Mutating a nanobody against Lymphocyte antigen 6D-like

The target is Lymphocyte antigen 6D-like from Cyprininae: MDLQISLFLLFVLFTAGHSFSCYECVSMTGSCSDQKVKTCPSGFSKCTSLTTVTQVGGINQKIKDCTPDCVNGSMNLGIVGTTSVCCNTDLCNVKDAPGIV

The starting nanobody, numbered sequentially along its chain: QVQLQESGGGLVQAGESLRLSCAASGGIFIINNMGWFRQAPGKEREFVASIRWRAGKTYAMDFVKGRFTISRDNSKNTLYLQMNSLKPEDTAVYYCAASLVLVLMSSEYAYHYWGQGTQVTVSS

Predicted complex (target, then binder):
């Protein structure tokens, strides 16, 4: 029973023709208040938010997009820090990634 | 600084193949992802394919899947795009790009170093 129910649910999901969507944003001002819905290309089954911050000037770039392969993480490149946050449900990248400097 | 130089573009007939190369030099150890973009006349630049630079895992858009293969040669620090079964709609300037961020994205704004582009023209 549990195997048949699991196979049925997988079959329904596979045949439903579901399209995957994420928020899309490119902001140099640090705000994604005008973020838009983007239907993801096939194979781009995750959403991401990326924040890039500099210690000098306080630049706060935000990018949201679909991604095929996403790893949560931060990189410190000296005066520049980047953070990416990932999720795998429709429109899950509503929040910005935190800044790290 | 990372420098990228594309080569291998040209004029070909529909159905033919072409291989693009992108030589990377400079401080390439900071690169996490590399990819190919293209821009047809009057259109915005669009993502074609990318590769995890060190791990080698590849991703391509549906409109080129099965026809284009992205690859790399680490001994030469060179990125390739093998383009088979070319169509007139593949006509564009092709750009090599490199990204410093860990997440692989299709947005051109996630790429930090760019080549000058190489023209590919596919006639019918």
């Amino acid at each position: 029973m549990d195997l048949q129910i699991s196979l049925f649910l997988l079959f329904v999901l596979f045949t439903a023709g579901h399209s995957f969507s994420c928020y899309e944003c490119v902001s140099m001002t640090g705000s994604c208040s005008d973020q838009k819905v983007k239907t993801c290309p096939s194979g781009f089954s995750k959403c991401t938010s990326l924040t890039t911050v500099t210690q000098v000037g306080g630049i706060n770039q935000k990018i949201k997009d679909c991604t095929p392969d996403c790893v949560n993480g931060s990189m410190n490149l000296g005066i520049v820090g980047t953070t990416s946050v990932c999720c795998n449900t429709d429109l899950c990248n509503v929040k910005d990634a935190p800044g790290i400097v | 600084q990372v420098q990228l130089q594309e080569s291998g573009g040209g004029l070909v007939q529909a159905g033919e193949s072409l291989r693009l190369s992108c030589a990377a030099s400079g401080g390439i150890f900071i690169i996490n992802n590399m990819g190919w973009f293209r821009q047809a006349p009057g259109k915005e630049r669009e993502f074609v394919a990318s590769i995890r630079w060190r791990a080698g895992k590849t991703y391509a858009m549906d409109f080129v899947k099965g026809r284009f293969t992205i690859s790399r040669d680490n001994s030469k620090n060179t990125l390739y795009l093998q383009m088979n079964s070319l169509k007139p709609e593949d006509t564009a300037v092709y750009y090599c790009a490199a990204s410093l961020v860990l997440v692989l994205m299709s947005s051109e704004y996630a790429y930090h170093y760019w080549g000058q582009g190489t023209q590919v023209t596919v006639s019918s």

Nothing here is measured in a lab; every structure and every effect is a computer prediction.

The first mutant carries S106V and Y109K, both in the binder's CDR3. The predicted verdict is a badly impaired binder. In the parent, here the starting design, S106 rests on target F44 and hydrogen-bonds to target D65, while Y109 lies against target V26. Valine lacks serine's hydroxyl and lysine replaces a ring with a charge, but the mutant has no reliable placement to show which matters.

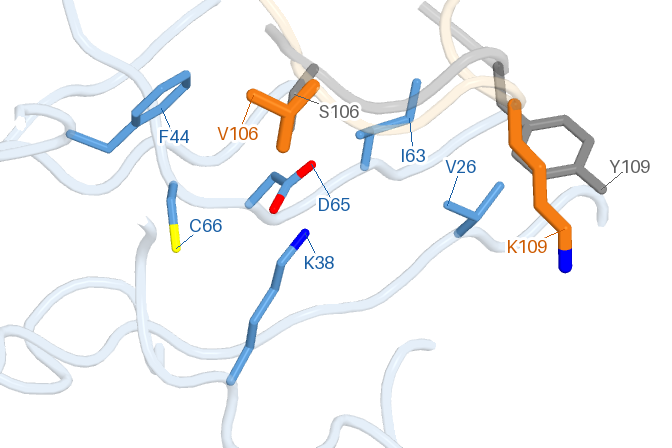
S106V and Y109K near target V26, F44 and D65, with old side chains gray, new ones orange and target residues blue. Each close-up shows one of several predicted models, with close polar atoms joined by dashes; a bond that most other predictions lack is treated as absent in the text.

The I30S and S106R mutant is expected to bind more tightly than the parent. CDR1 position 30 makes no lasting contact as either residue. R106 keeps target F44, reaches P41 and replaces serine's hydrogen bond to D65 with a salt bridge. That longer reach plausibly outweighs the nearby positive charge of target K38. This mutant becomes the parent.

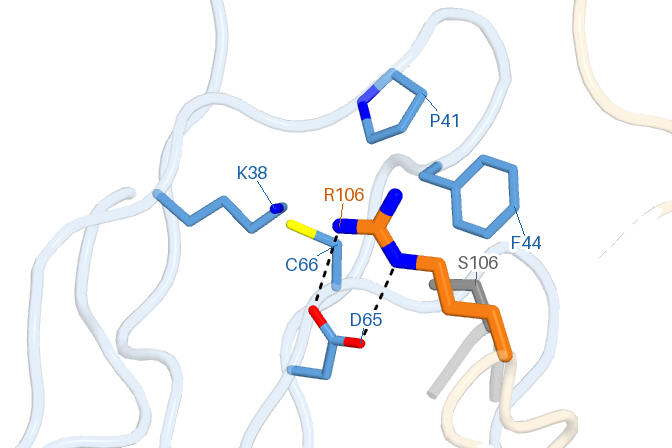
S106R with target K38, P41, F44 and D65.

With R52Y in CDR2 and V103F in CDR3, predicted binding is far weaker. Y52 only grazes target D69, giving up arginine's salt bridge and hydrogen bond. F103 keeps target T48, C70 and S84 but loses T67, and the binder shifts. The ring may be too bulky for valine's site. The parent stays.

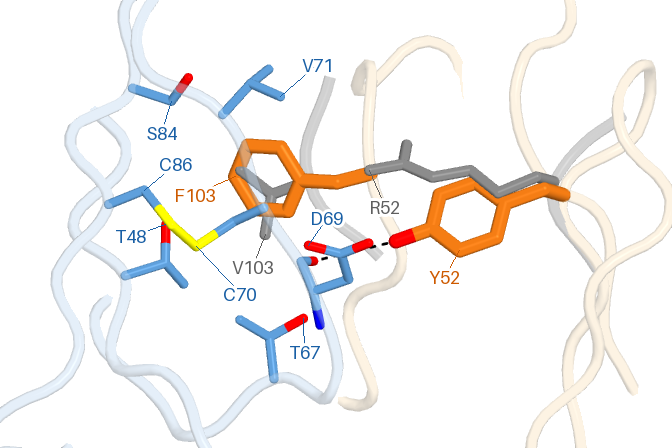
V103F and R52Y with target T48, T67, D69, C70 and S84.

Next come R52S, L100P and R106L, and the predicted verdict is an equivalent binder. S52 lets go of target D69, but binder K57 takes over the salt bridge. In CDR3, P100 still touches target L77. L106 covers target P41 and F44 and holds D65 through a backbone hydrogen bond, suggesting that reach at 106 may matter more than charge. The parent is kept.

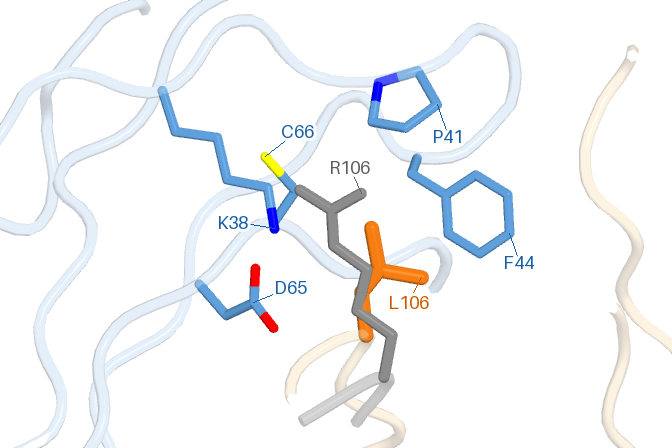
R106L with target P41, F44 and D65.

The CDR3 mutant with L102V and S107T is expected to bind much less tightly than the parent. L102 lies across target G73 and M75, whereas the shorter valine touches V71 instead. T107 turns a glancing contact with target I63 into firmer packing. Lost reach at 102 is a plausible cause, though the mutations are not separated.

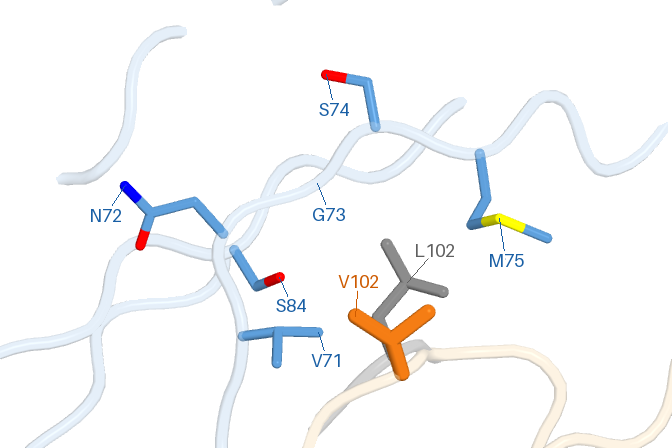
L102V with target V71, G73 and M75.

Combining L100K, L102Y and S107G gives far weaker predicted binding. No dependable bound structure emerges, so only the old contacts guide us. The parent's leucines meet target L77, G73 and M75, a largely nonpolar surface that may suit neither lysine's charge nor tyrosine's bulk.

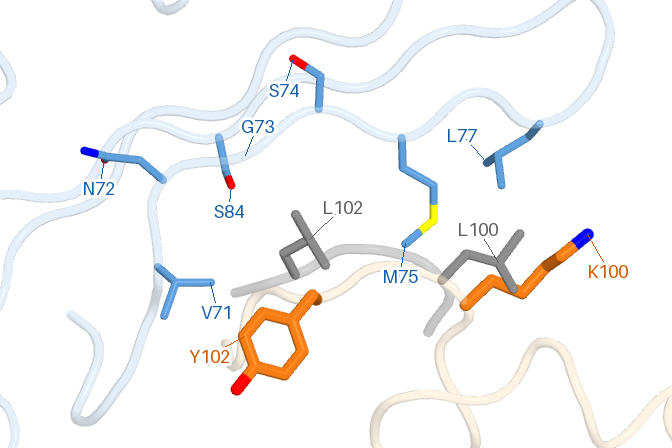
L102Y and L100K near target G73, M75 and L77.

For Y59F in CDR2 with L104G and M105E in CDR3, the predicted verdict is a badly impaired binder. F59 cannot make tyrosine's hydrogen bond to target D69. G104 loses leucine's packing on target P68 and the backbone hydrogen bonds to T67 and D69. E105 leaves methionine's place on target T48 and I63 for F44, T67 and P68. Glycine's flexibility and the new charge probably rearrange the loop.

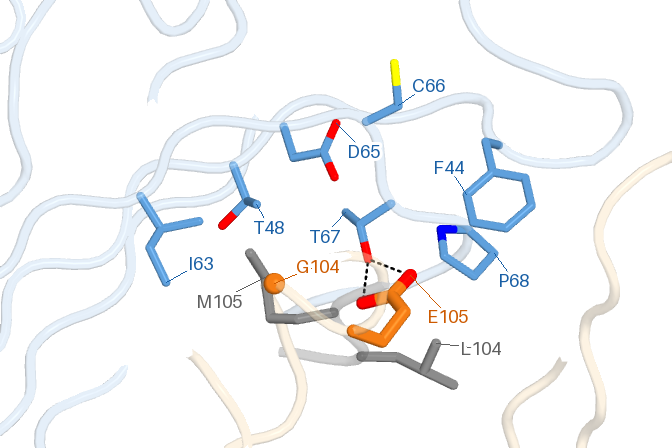
M105E and L104G with target F44, T48, I63, T67 and P68.

The L100V, L102S and S107M mutant is expected to bind much less tightly than the parent. V100 retains target L77, and M107 settles against target E24, V26 and D65. S102 trades packing on target G73 and M75 for hydrogen bonds to S84 and the V71 backbone. Those polar contacts apparently do not replace leucine's nonpolar cover.

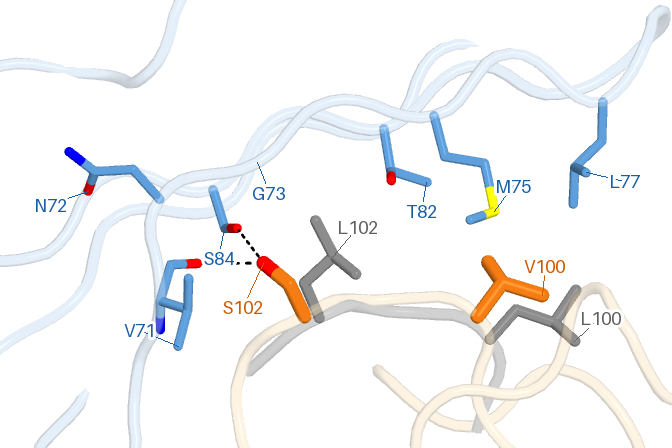
L102S and L100V with target V71, M75, L77 and S84.

With F29S, L100F and L104V, predicted binding is tighter. CDR1 position 29 has no stable target contact before or after. F100 spreads from target L77 onto V80 and T82. V104 keeps its backbone hydrogen bonds and target P68, and adds packing on D69. The broader ring and the strand-favoring valine could each help, and all three mutations enter the new parent.

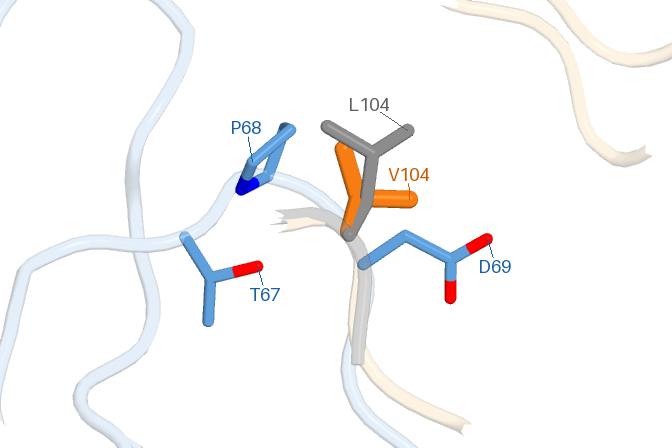
L104V with target T67, P68 and D69.

For S30R, R52K and F100M, the predicted verdict is an equivalent binder. Where serine only brushed the target, R30 packs on L77 and hydrogen-bonds to the backbone of N76 and L77. K52 preserves the salt bridge to target D69, while M100 keeps target L77 but loses V80 and T82. Gains and losses may cancel, and the parent stays.

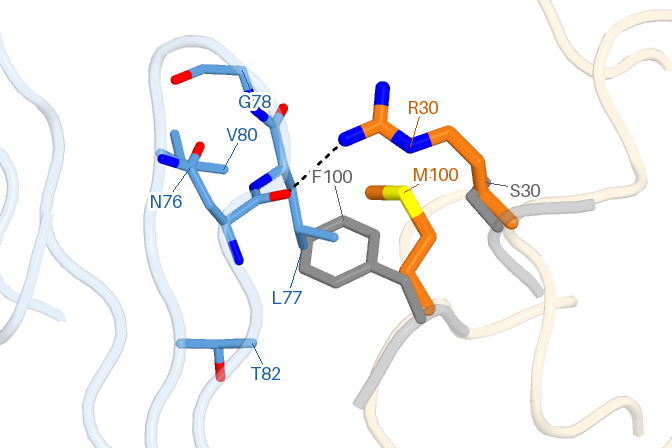
F100M and S30R with target N76, L77, V80 and T82.

The Y59W, V104W and A110I mutant is expected to bind less tightly than the parent. W59 still covers target P68 and D69 but drops the hydrogen bond. W104 exchanges packing on target D69 for F44, and the binder's framework residue M61 loses target P41 and F44, perhaps through crowding. In CDR3, I110 skims target L50 and I63 just as alanine did.

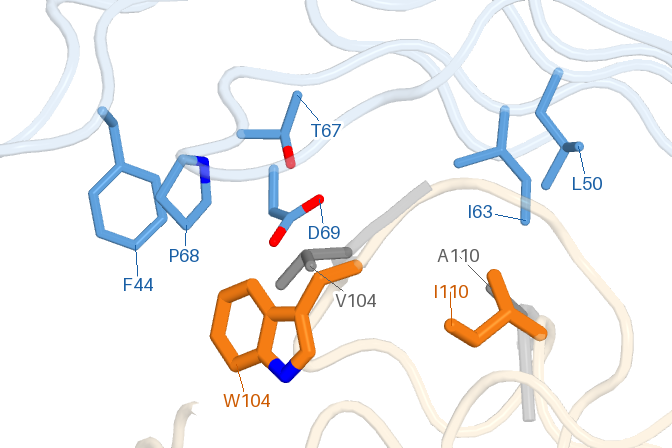
V104W and A110I with target F44, L50, I63 and P68.

Pairing V101L with V104A in CDR3 gives far weaker predicted binding. L101 meets target L50 and T82 as valine did, and A104 keeps the same partners in target T67, P68 and D69. The contacts do not explain the drop, although alanine offers less surface and favors an extended backbone less than valine.

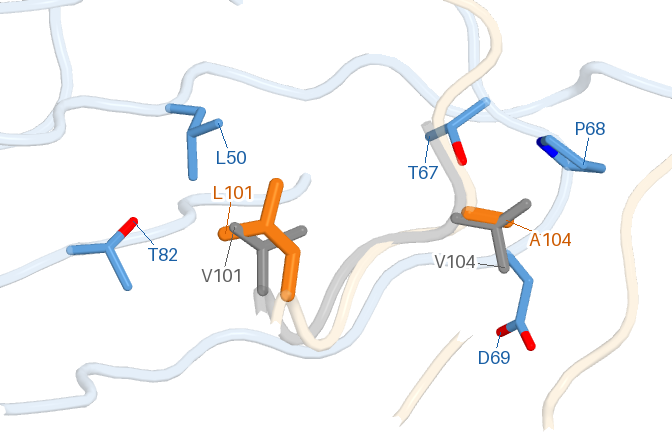
V104A and V101L with target L50, T67, P68, D69 and T82.

For F100M, L102Y and V103Y, the predicted verdict is a badly impaired binder. M100 again gives up target V80 and T82, and Y102 keeps target M75 but not G73. Y103 retains valine's partners, adding target D69 and a hydrogen bond to T48. Since F100M also appears in a mutant that matched the parent, suspicion falls on the bulky tyrosines.

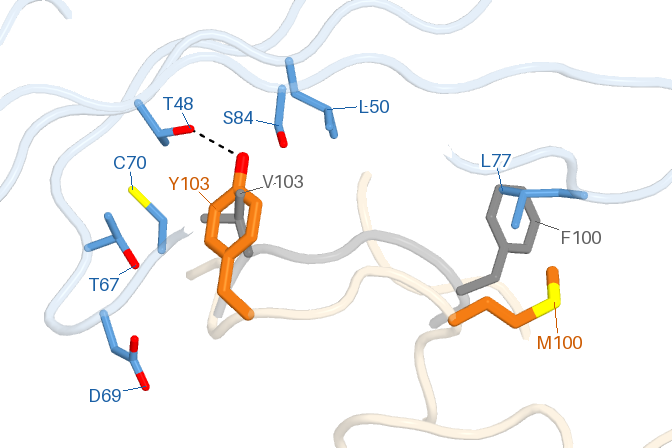
V103Y and F100M with target T48, D69, L77 and S84.

The R106G and Y109D mutant is expected to bind much less tightly than the parent. G106 hardly reaches target F44 and loses P41 and the D65 salt bridge. D109 stays on target V26 but loses M28 and a backbone hydrogen bond to Q61. Both mutations remove large side chains, probably leaving this side of the interface poorly covered.

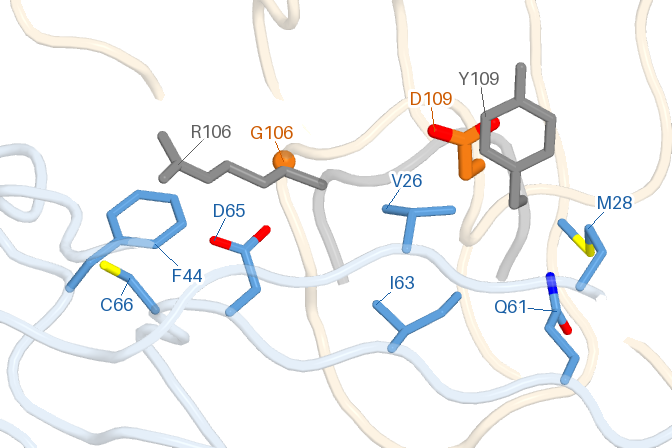
Y109D and R106G with target V26, M28, F44, Q61 and D65.

With K57R and Y59R in CDR2 plus V104T, predicted binding is far weaker. R57 loses lysine's faint contact with target D69. R59 forms a salt bridge to D69 but abandons tyrosine's packing there and on target P68. T104 keeps the backbone hydrogen bonds yet no longer packs on D69. Added polarity seems a poor exchange for close packing here.

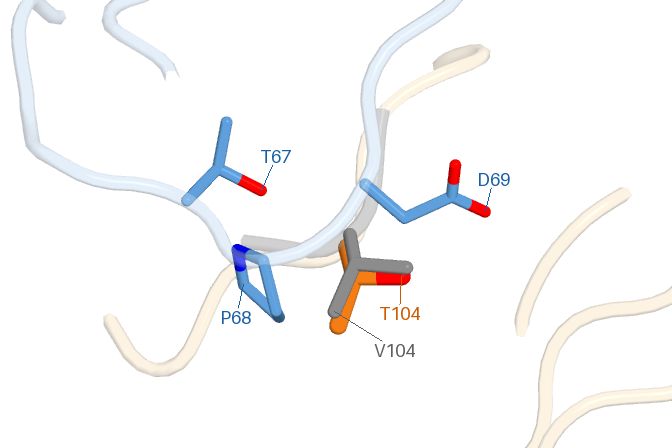
V104T with target T67, P68 and D69.

For S99D and V101L, both in CDR3, the predicted verdict is an improved binder. Position 99 has no persistent target contact as either residue, and L101 keeps target L50 and T82. Next door, binder L102 gains packing and a backbone hydrogen bond with target V71, so the loop may sit better. This becomes the parent, and it suggests that V104A was the liability in the earlier V101L mutant, unless D99 is compensating.

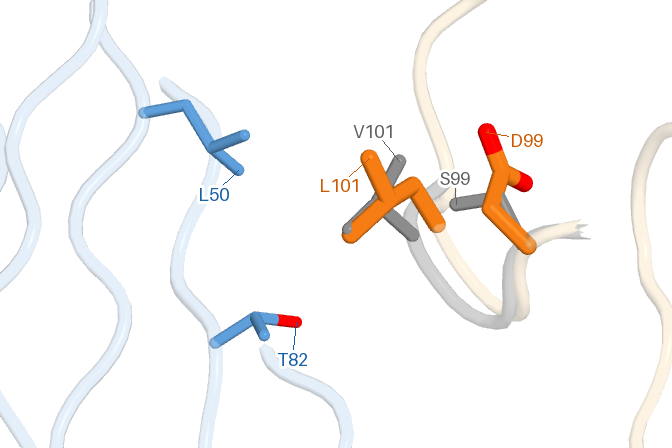
V101L and S99D, with target L50 and T82.

The L102Y, V104P and R106S mutant is expected to bind much less tightly than the parent. Y102 keeps only target M75, losing V71 and G73. P104 has no backbone NH, and the hydrogen bond to target D69 disappears. S106 hydrogen-bonds to target K38 and D65 but loses P41 and the salt bridge. The binder shifts, and F100 leaves target L77.

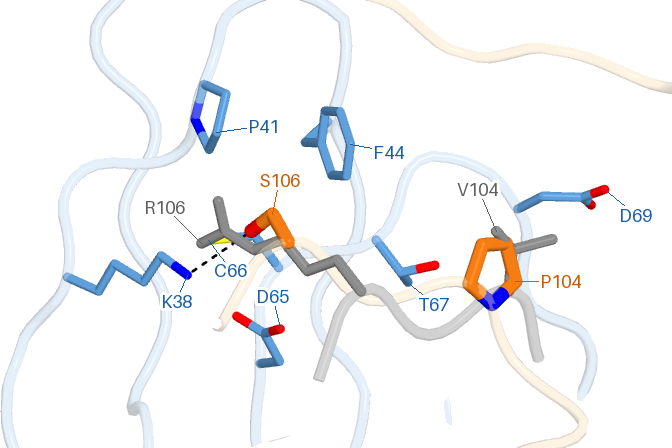
R106S and V104P with target K38, P41, D65, T67 and D69.

Combining V104N with R106H gives far weaker predicted binding. N104 preserves the backbone hydrogen bonds but stops packing on target P68 and D69. H106 hydrogen-bonds to target K38 and D65 and touches F44 and C66, yet misses P41 and forms no salt bridge. Hydrogen bonds again seem unable to make up for lost packing.

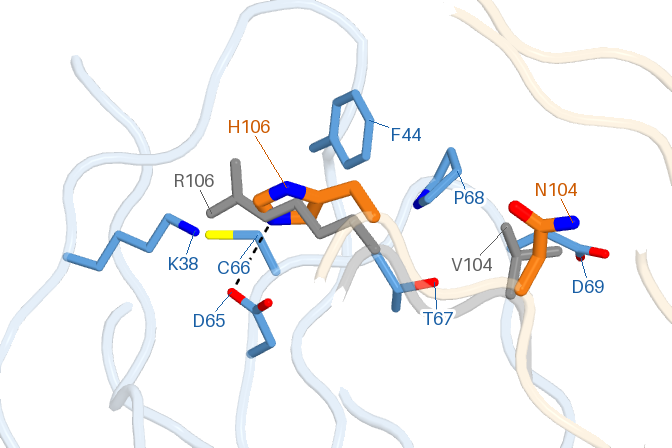
R106H and V104N with target K38, F44, D65, P68 and D69.

For R106Y and S107D, the predicted verdict is an impaired binder. Y106 lies on target F44 and P68, giving up P41 and the D65 salt bridge. Where serine made only light contact, D107 puts a negative charge beside target D65, which probably repels it. The parent is kept.

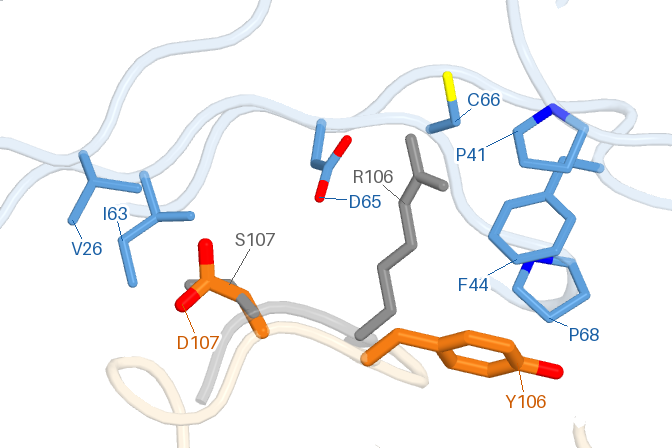
R106Y and S107D with target P41, F44, D65 and P68.

The best design overall carries F29S, I30S, S99D, L100F, V101L, L104V and S106R. It is predicted to bind far better than the starting nanobody, with a confidently modelled interface.

Its sequence is: QVQLQESGGGLVQAGESLRLSCAASGGISSINNMGWFRQAPGKEREFVASIRWRAGKTYAMDFVKGRFTISRDNSKNTLYLQMNSLKPEDTAVYYCAADFLLVVMRSEYAYHYWGQGTQVTVSS

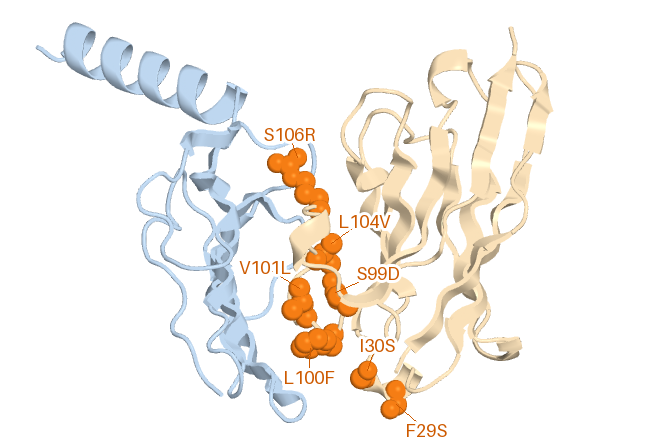
The final complex, with the target pale blue, the binder pale orange and side chains that differ from the start as orange spheres.

The predictions favor a binder that lays a nonpolar stretch of CDR3 along this target, though every mutant changes several positions, so each preference is an inference. Binder position 100 does well with phenylalanine over target L77, V80 and T82, but tolerates other nonpolar residues. Leucines suit 101, on target L50 and T82, and 102, on target V71, G73 and M75. Compact V103 fits among target T48, T67, C70 and S84. Position 104 favors valine, which packs on target P68 and D69 while its backbone bonds to T67 and D69. M105 covers target T48, L50 and I63.

Around that core, the predictions favor a long, flexible side chain at binder 106 that reaches target P41 and F44, with arginine also pairing with D65. Target D69 is well served by binder Y59 and a nearby positive charge, and target V26 by binder Y109. The changes to avoid, on these predictions, are aromatic rings at 102 or 103, shorter residues at 102, and tiny, polar, bulky or proline residues at 104. Acidic residues at 105, 107 and 109 also appear only in mutants predicted to bind more weakly.